# Substitutions in a minibinder against a ClpX-type ZB domain-containing protein

The target is a ClpX-type ZB domain-containing protein from Bacilli.

Target sequence: MNKSIIKIYDSFDKSELNIFFDNLIKFVNKYDSEFQKHTSLEYLNSIKKFKSQDFILGHSDDSLELGISFYKKKIEENQDEEATCNQVSSLIWALSAYMTDELCPICSESNLRLTVMKQEENQIVKFCDECLSTIINDNYVKIEGELIPASKKMVESYLEI

Starting binder: NRRYVFVFEADDHRVEAEVDIDDDRDEATADVEVDGEPPVRLRLFLQFGGRRVAKFRVGDDLVVIVPRRDDDGDETIRLYKRDGDGEVTKIDEV

Here is the predicted structure of the unmutated complex.
């Protein structure tokens, strides 16, 4: 597991995010039994089907180079299976969940990401990574189930681009 | 290691959370006790971008523990609660 993911990190090329992202999804599918121990089945079943072409990748305030370098260091320190699964899941989220310029109105610590509820993929939910606020039409909402990154089509429709 | 204790209410339950941060290993844990029951240990995983987050349910509430270190090395720990109606409030900050 750790030997496989470190090769993917070593191959990181910012000009080829589609290839990098699809390799992360292939890794999740290869280690499905390990991810099942540490990831909700609802979310895992969604990410296993992700394709780079369905997302606007890398639209975030995170430094991909620094973040991946730090993640590689943790792999080299021989982190356990649970930590590796969480690390890869977090990277997939950071790459695929489009971050807007809108600051979270609750905590002011992060900009809001565009997500959808898996059961209602036609409604954008703005999400804060820091305080986990979920916002529809400037109102807080109760979320039933898991949030997934909004697709490229949903993001483009929401932003009118 | 640095240790912090938070006592608060979530969904009419008394919660005590002890957060232990190990700067040398870049690790953090939270021991969570609900209504005096034996504590459950949670691991705070480093998210992409350097955030550590633990989350757990207490009844209908979702509690979120976020330890954070700024560029000057000063650390804060923030606690948030999302209730059953989706409203998020900051419970505490140290």
């Amino acid at each position: 597991m750790n030997k496989s993911i470190i090769k993917i990190y070593d191959s990181f090329d910012k000009s080829e995010l589609n290839i990098f992202f699809d390799n992360l999804i292939k890794f999740v599918n290869k280690y499905d039994s390990e991810f099942q121990k540490h990831t909700s089945l609802e979310y895992l079943n969604s990410i296993k089907k992700f394709k780079s072409q369905d997302f606007i990748l890398g639209h975030s305030d995170d430094s991909l180079e620094l973040g991946i370098s730090f993640y590689k260091k943790k792999i080299e320190e021989n982190q356990d299976e649970e930590a590796t699964c969480n690390q890869v899941s977090s990277l997939i989220w950071a790459l695929s969940a489009y971050m807007t310029d809108e600051l979270c109105p609750i905590c002011s610590e992060s900009n809001l990401r565009l997500t959808v509820m898996k059961q209602e993929e036609n409604q954008i939910v703005k999400f804060c990574d820091e305080c986990l606020s979920t916002i529809i039409n400037d109102n807080y909402v109760k979320i039933e189930g898991e949030l997934i990154p909004a697709s490229k089509k949903m993001v483009e429709s929401y932003l009118e681009i | 290691n640095r240790r912090y204790v938070f006592v608060f209410e979530a969904d009419d339950h008394r919660v005590e959370a002890e957060v232990d941060i190990d700067d040398d290993r870049d690790e953090a844990t939270a021991d969570v006790e609900v209504d005096g029951e034996p504590p459950v240990r949670l691991r705070l995983f480093l998210q992409f971008g350097g955030r550590r987050v633990a989350k757990f349910r207490v009844g209908d509430d979702l509690v979120v523990i976020v330890p954070r270190r700024d560029d000057d090395g000063d650390e804060t720990i923030r606690l948030y609660k999302r209730d059953g109606d989706g409203e998020v409030t900051k419970i505490d900050e140290v």

The structures and binding effects here are all model predictions, and experiments might show something different.

## Trial 1

L46Y and G49N: predicted binding improves over the starting design. Binder Leu46, on strand 4, rests against target Phe70 and makes a backbone hydrogen bond to Tyr71. Tyrosine keeps both and also reaches target Lys74, plausibly because a broad ring can cover more of this helix. In the binder's adjoining loop, Gly49 only grazes target Asp62, and Asn49 has no lasting partner. Tyr46 is the likelier contributor, though it is not tested alone. Both substitutions enter the template, the best design so far.

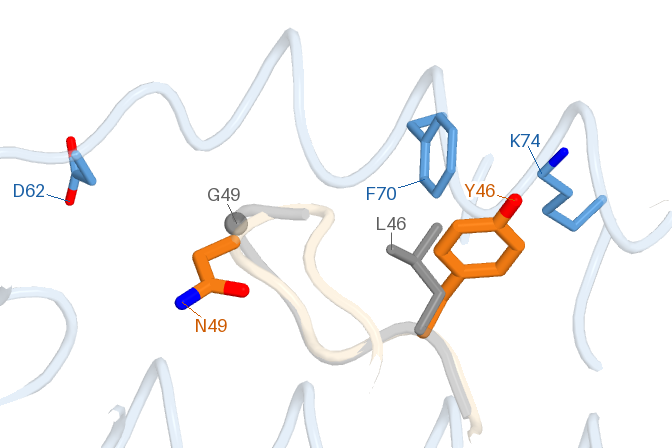
L46Y and G49N near target Asp62, Phe70 and Lys74, with old side chains gray, new ones orange and target residues blue. Each close-up shows one of several predicted models, with close polar atoms joined by dashes; the text follows the consensus of the predictions, so the two can differ.

## Trial 2

When R78H and D85P are introduced, the predicted complex is weaker. Binder Arg78, on strand 7, forms a salt bridge with target Glu109, whereas the shorter, mostly neutral histidine makes no sustained contact. Binder loop position 85 only skims target residues 140–142 as either aspartate or proline. The lost charge pair is the clearest explanation, and the template stays.

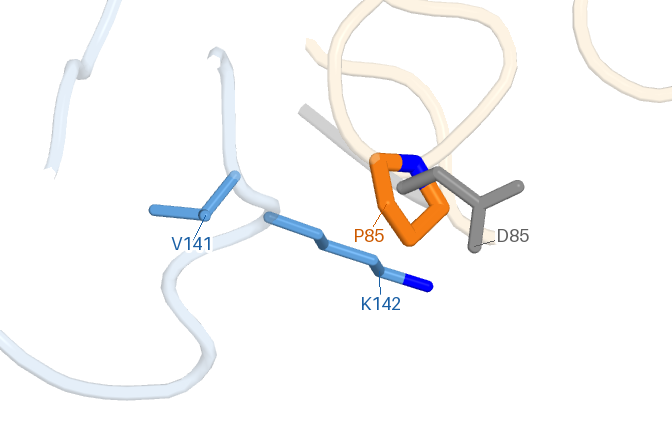
D85P beside target Val141 and Lys142.

## Trial 3

With D26Y and F48E, predicted binding weakens sharply, and the binder cannot be placed reliably. In the template, Asp26 on strand 3 pairs with target Lys74, and Phe48 reaches from its loop into a pocket of target Leu64, Gly67, Ile68, Tyr71, Leu91 and Ala94. Tyr26 cannot form that salt bridge, and Glu48 would bring a charge into hydrophobic surroundings. Either could hurt, and neither is kept.

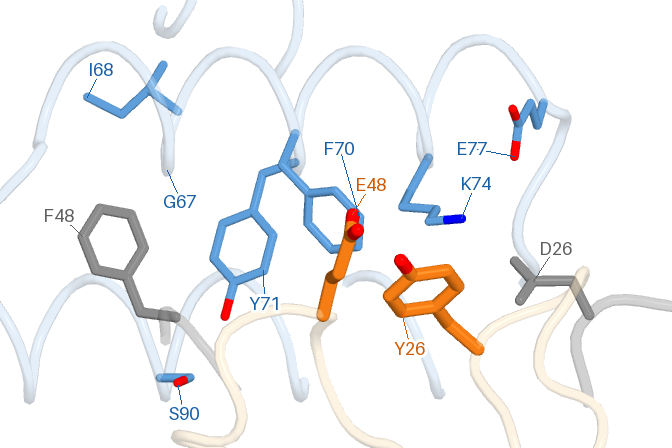
F48E and D26Y laid onto the template's pose, with target Gly67, Ile68, Phe70, Tyr71, Lys74, Glu77 and Ser90.

## Trial 4

Carrying D26E and F48Q, the binder is expected to be much weaker than the template, again with no dependable pose. Glu26 preserves the charge that pairs with target Lys74, so suspicion falls mainly on Gln48. Even a neutral polar group may be a poor match for that pocket. Both substitutions are dropped.

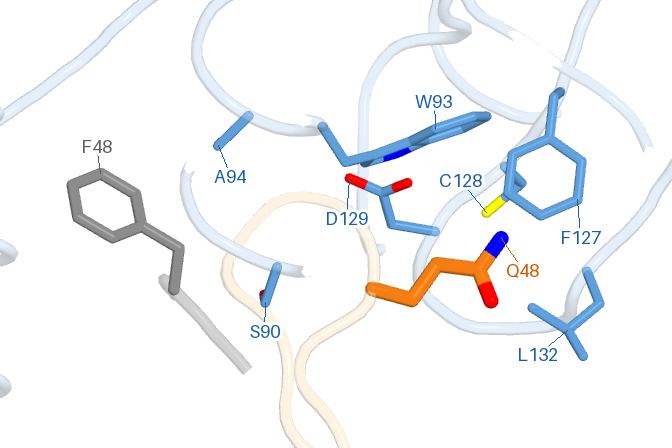
F48Q laid onto the template's pose, near target Ser90, Trp93, Ala94, Phe127, Asp129 and Leu132.

## Trial 5

E75P and V88F seem, in the prediction, to hurt binding badly. Binder position 75, on strand 7, has no regular target partner before or after, though proline could disturb the strand. Binder Val88, on strand 8, nestles among target Ile106, Cys131 and Ser133. Phenylalanine leaves all three for Leu132, suggesting that it is too bulky, and binder Arg82 loses its hydrogen bond to the Leu132 backbone. The template stands.

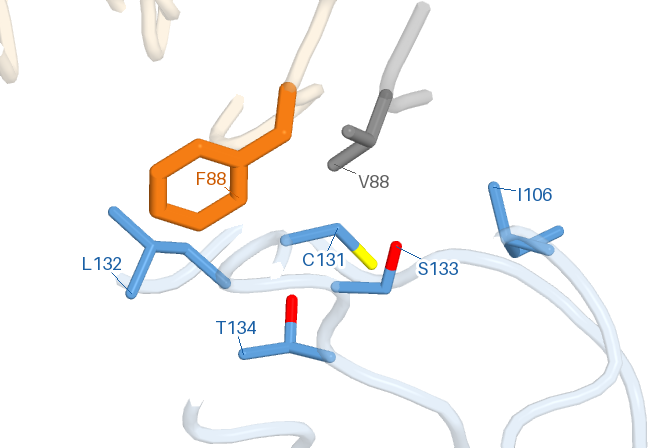
V88F with target Ile106, Cys131, Leu132, Ser133 and Thr134.

## Trial 6

Y46E and E87L: computed binding deteriorates greatly versus the template. Glu46 only brushes target Tyr71 and Lys74, giving up the tyrosine's contact with Phe70 and the backbone hydrogen bond. Binder position 87, on strand 8, lies against target Tyr140 as either residue. Losing hydrophobic cover at 46 is therefore the more apparent cost, and the pair is discarded.

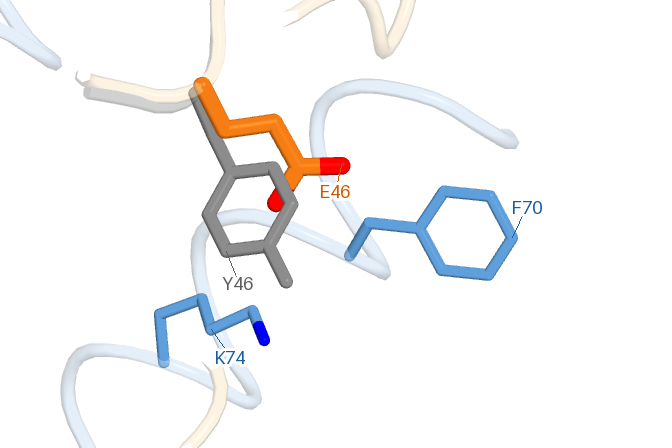
Y46E beside target Phe70 and Lys74.

## Trial 7

When F45M and Y80R are introduced, the modelled complex is weaker. On strand 4, binder Met45 meets the same target residues as phenylalanine: Glu82, Ala83 and Asn86. On strand 7, Tyr80 covers target Cys107 and Cys131, while arginine keeps Cys131 and trades Cys107 for a salt bridge to Glu109. Binder Tyr46 also switches its backbone hydrogen bond from target Tyr71 to Asn86. Perhaps flexible chains fit less snugly than the rings they replace. Neither is retained.

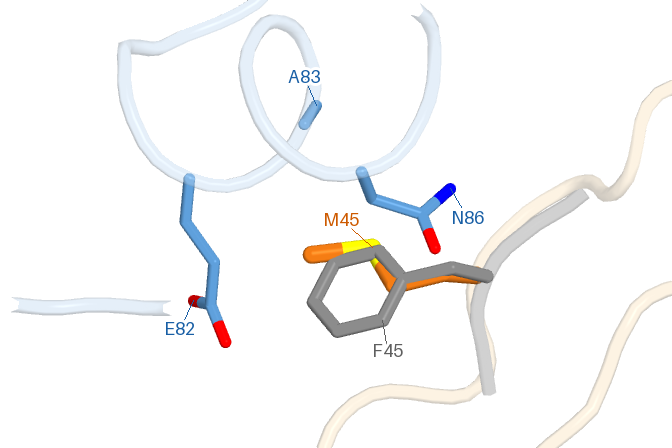
F45M against target Glu82, Ala83 and Asn86.

## Trial 8

With F45E and Y46K, predicted binding falls steeply and no trustworthy complex emerges. On the template's geometry, binder Glu45 would face target Glu82, and Lys46 would face target Lys74. Replacing two contacting rings with like-charge pairs probably accounts for the result. The template is unchanged.

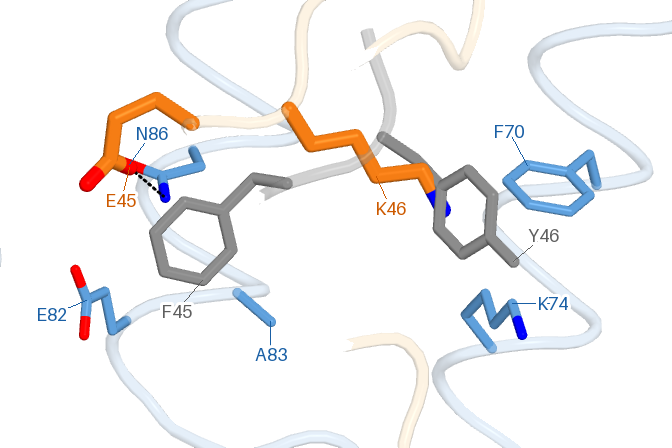
Y46K and F45E with target Phe70, Lys74, Glu82, Ala83 and Asn86.

## Trial 9

Carrying D26P and Q47R, the binder is predicted to be far weaker than the template. Pro26 touches target Gln79 but forfeits the Lys74 salt bridge. On strand 4, Gln47 lightly contacts target Tyr71 and Ser90, while arginine hydrogen-bonds to the Asp129 backbone. Next door, binder Phe48 loses target Ile68 and its backbone bond to Ser90. The new contacts apparently do not compensate, and both substitutions are set aside.

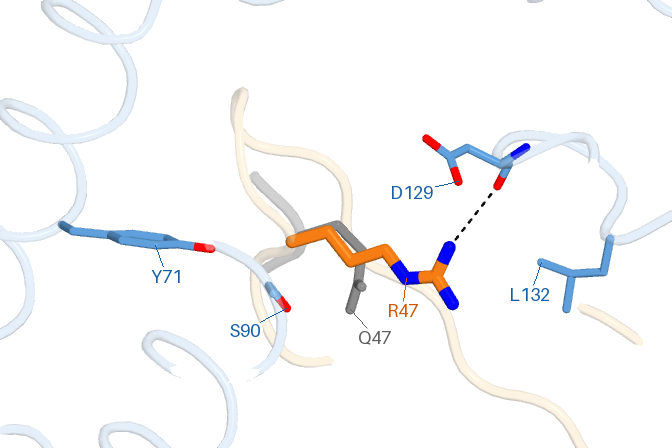
Q47R among target Tyr71, Ser90, Asp129 and Leu132.

## Trial 10

R43K and R51K look very damaging to predicted binding, leaving the pose uncertain. In the template, Arg43 on strand 4 bridges target Asp80 and Glu82, and Arg51 on strand 5 bridges Glu109 and Glu130. Lysine keeps the charge, so at least one site may need arginine's reach and its broad, hydrogen-bonding guanidinium group. Both arginines stay.

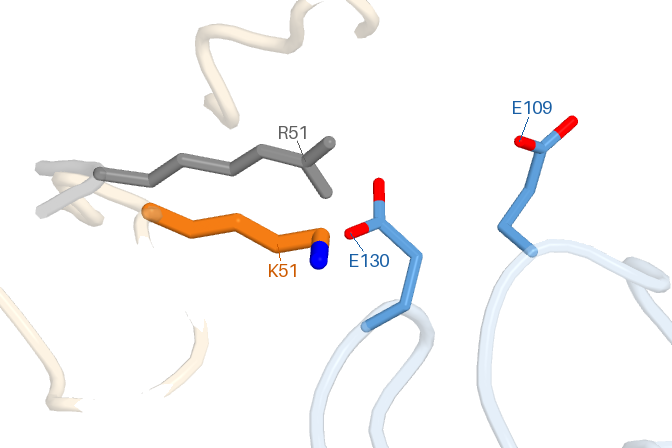
R51K near target Glu109 and Glu130.

## Trial 11

F45R and E87V: predicted binding deteriorates severely, with no convincing placement of the binder. Arg45 might seem a natural partner for target Glu82, but it removes the ring that also covers Ala83 and Asn86. Val87 replaces a glutamate lying against target Tyr140. The two effects cannot be separated, and neither substitution goes forward.

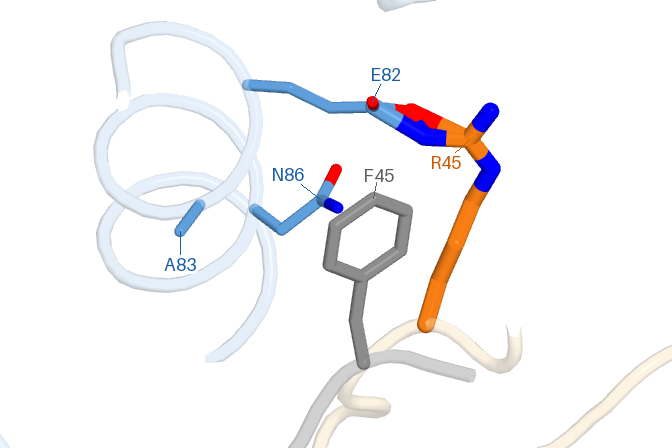
F45R with target Glu82, Ala83 and Asn86.

## Trial 12

When V64I and R82W are introduced, the computed complex is much weaker. Binder Ile64, on strand 6, touches target Leu132 as valine does. On strand 7, Trp82 leans on target Lys142 and Ile143 but lacks arginine's hydrogen bond to the Leu132 backbone, and binder Tyr80 loses target Cys107. That polar anchor may matter more than added bulk. The template holds.

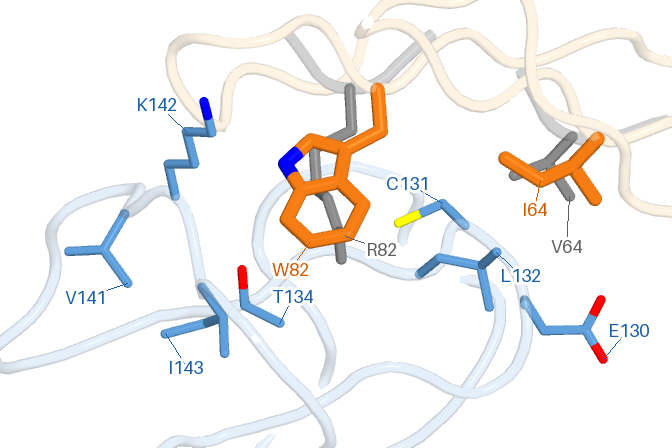
R82W and V64I with target residues including Leu132, Lys142 and Ile143.

## Trial 13

With R52D and E87R, predicted binding weakens greatly and the binder shifts. Binder position 52, on strand 5, has no persistent target contact either way, and Arg87 lets go of target Tyr140. Binder Asp26 and Tyr46 both lose target Lys74, which pairs with binder Glu27 instead. The local contacts do not explain so large an effect. Both charge reversals are dropped.

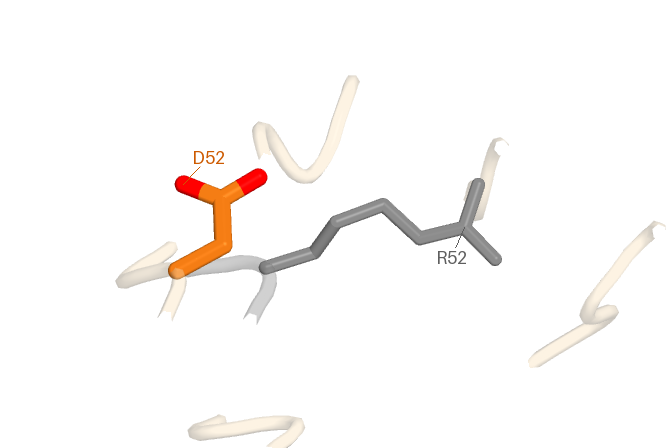
R52D, with no target residue close enough to be drawn.

## Trial 14

Carrying F48L and V64Q, the binder is predicted to be stronger than the template. Leu48 keeps target Gly67, Tyr71, Leu91 and Ala94 and the backbone bond to Tyr71, while releasing Leu64, Ile68 and Ser90. The pocket thus appears to tolerate a smaller hydrophobic residue.

Binder Gln64 retains target Leu132 and adds hydrogen bonds to the backbone of Asp129 and Glu130, which valine's side chain cannot make. Binder Val66, Arg68 and Tyr80 also engage target Glu130. This network plausibly drives the gain, although neither substitution is isolated. Both join the template.

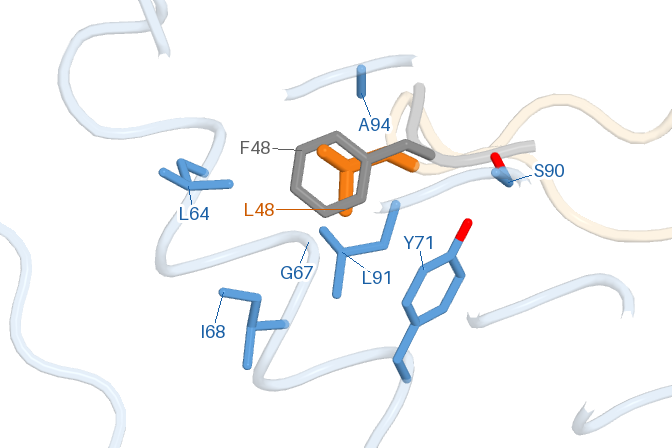
F48L among target Leu64, Gly67, Ile68, Tyr71, Ser90, Leu91 and Ala94.

## Trial 15

R78Y and V88T appear to reduce predicted binding. Binder Tyr78, like histidine earlier, loses target Glu109. Thr88 is close to valine in shape, keeps target Ile106 and Cys131, and hydrogen-bonds to Ser133. Binder Tyr80 also loses its hydrogen bond to target Glu130. The missing salt bridge is again the natural suspect, and the template is retained.

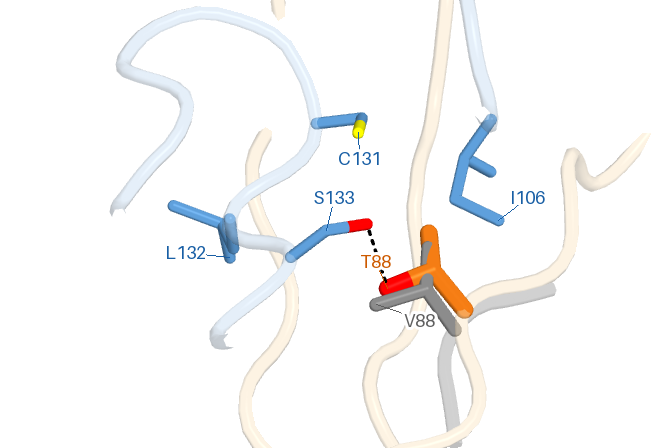
V88T with target Ile106, Cys131, Leu132 and Ser133.

## Trial 16

R43N and G84L: modelled binding drops far below the template's. Short, neutral Asn43 scarcely reaches target Glu82, losing the salt bridges to it and Asp80. In a binder loop, Leu84 only grazes target Lys142 and Ile143, adding little over glycine. Binder Asp26 and Tyr46 also disengage from target Lys74, suggesting that Arg43 helps seat this side of the interface. Neither substitution is kept.

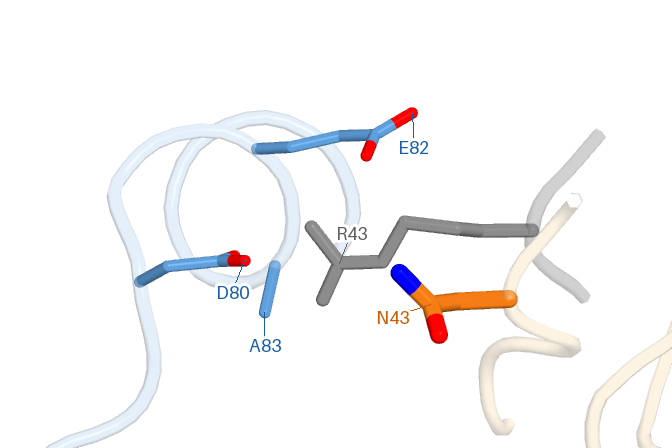
R43N beside target Asp80, Glu82 and Ala83.

## The final design

The best design is that of trial 14, carrying L46Y, G49N, F48L and V64Q. It is predicted to bind far better than the starting binder, with a confidently modelled interface.

Final binder: NRRYVFVFEADDHRVEAEVDIDDDRDEATADVEVDGEPPVRLRLFYQLNGRRVAKFRVGDDLVQIVPRRDDDGDETIRLYKRDGDGEVTKIDEV

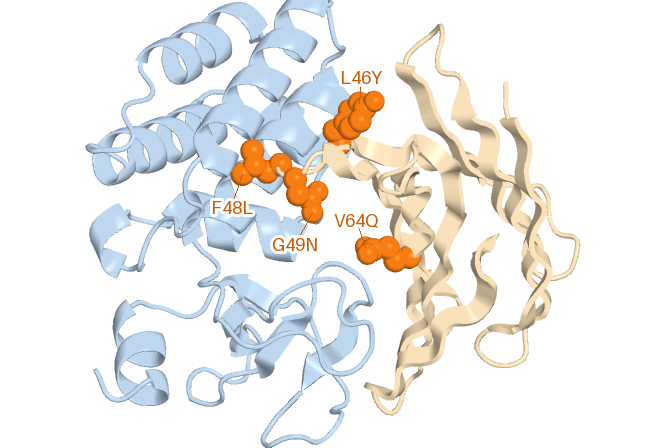
The final complex, with the target pale blue, the binder pale orange and the side chains that differ from the start as orange spheres.

## What the target wants

Because the substitutions come in pairs, preferences at single positions are inferences. Along the target's helices, the predictions favor hydrophobic cover from the binder: Phe45 over target Ala83 and Asn86, Tyr46 over Phe70 and Lys74, and leucine or phenylalanine at 48 beside Tyr71, Leu91 and Ala94. Binder Asp26 pairs with target Lys74, and Arg43 with Asp80 and Glu82.

Around target Glu109 and Glu130, they favor arginines at binder positions 51, 68 and 78. Binder Gln64 and Arg82 hydrogen-bond to the target backbone at 129–132, Tyr80 covers Cys131, and a compact Val88 fits beside Ile106.

The predictions argue against charge at binder positions 45, 46 and 48, a polar side chain at 48, large rings at 82 or 88, and replacing the salt-bridging arginines at 43, 51 and 78, even with lysine at the first two.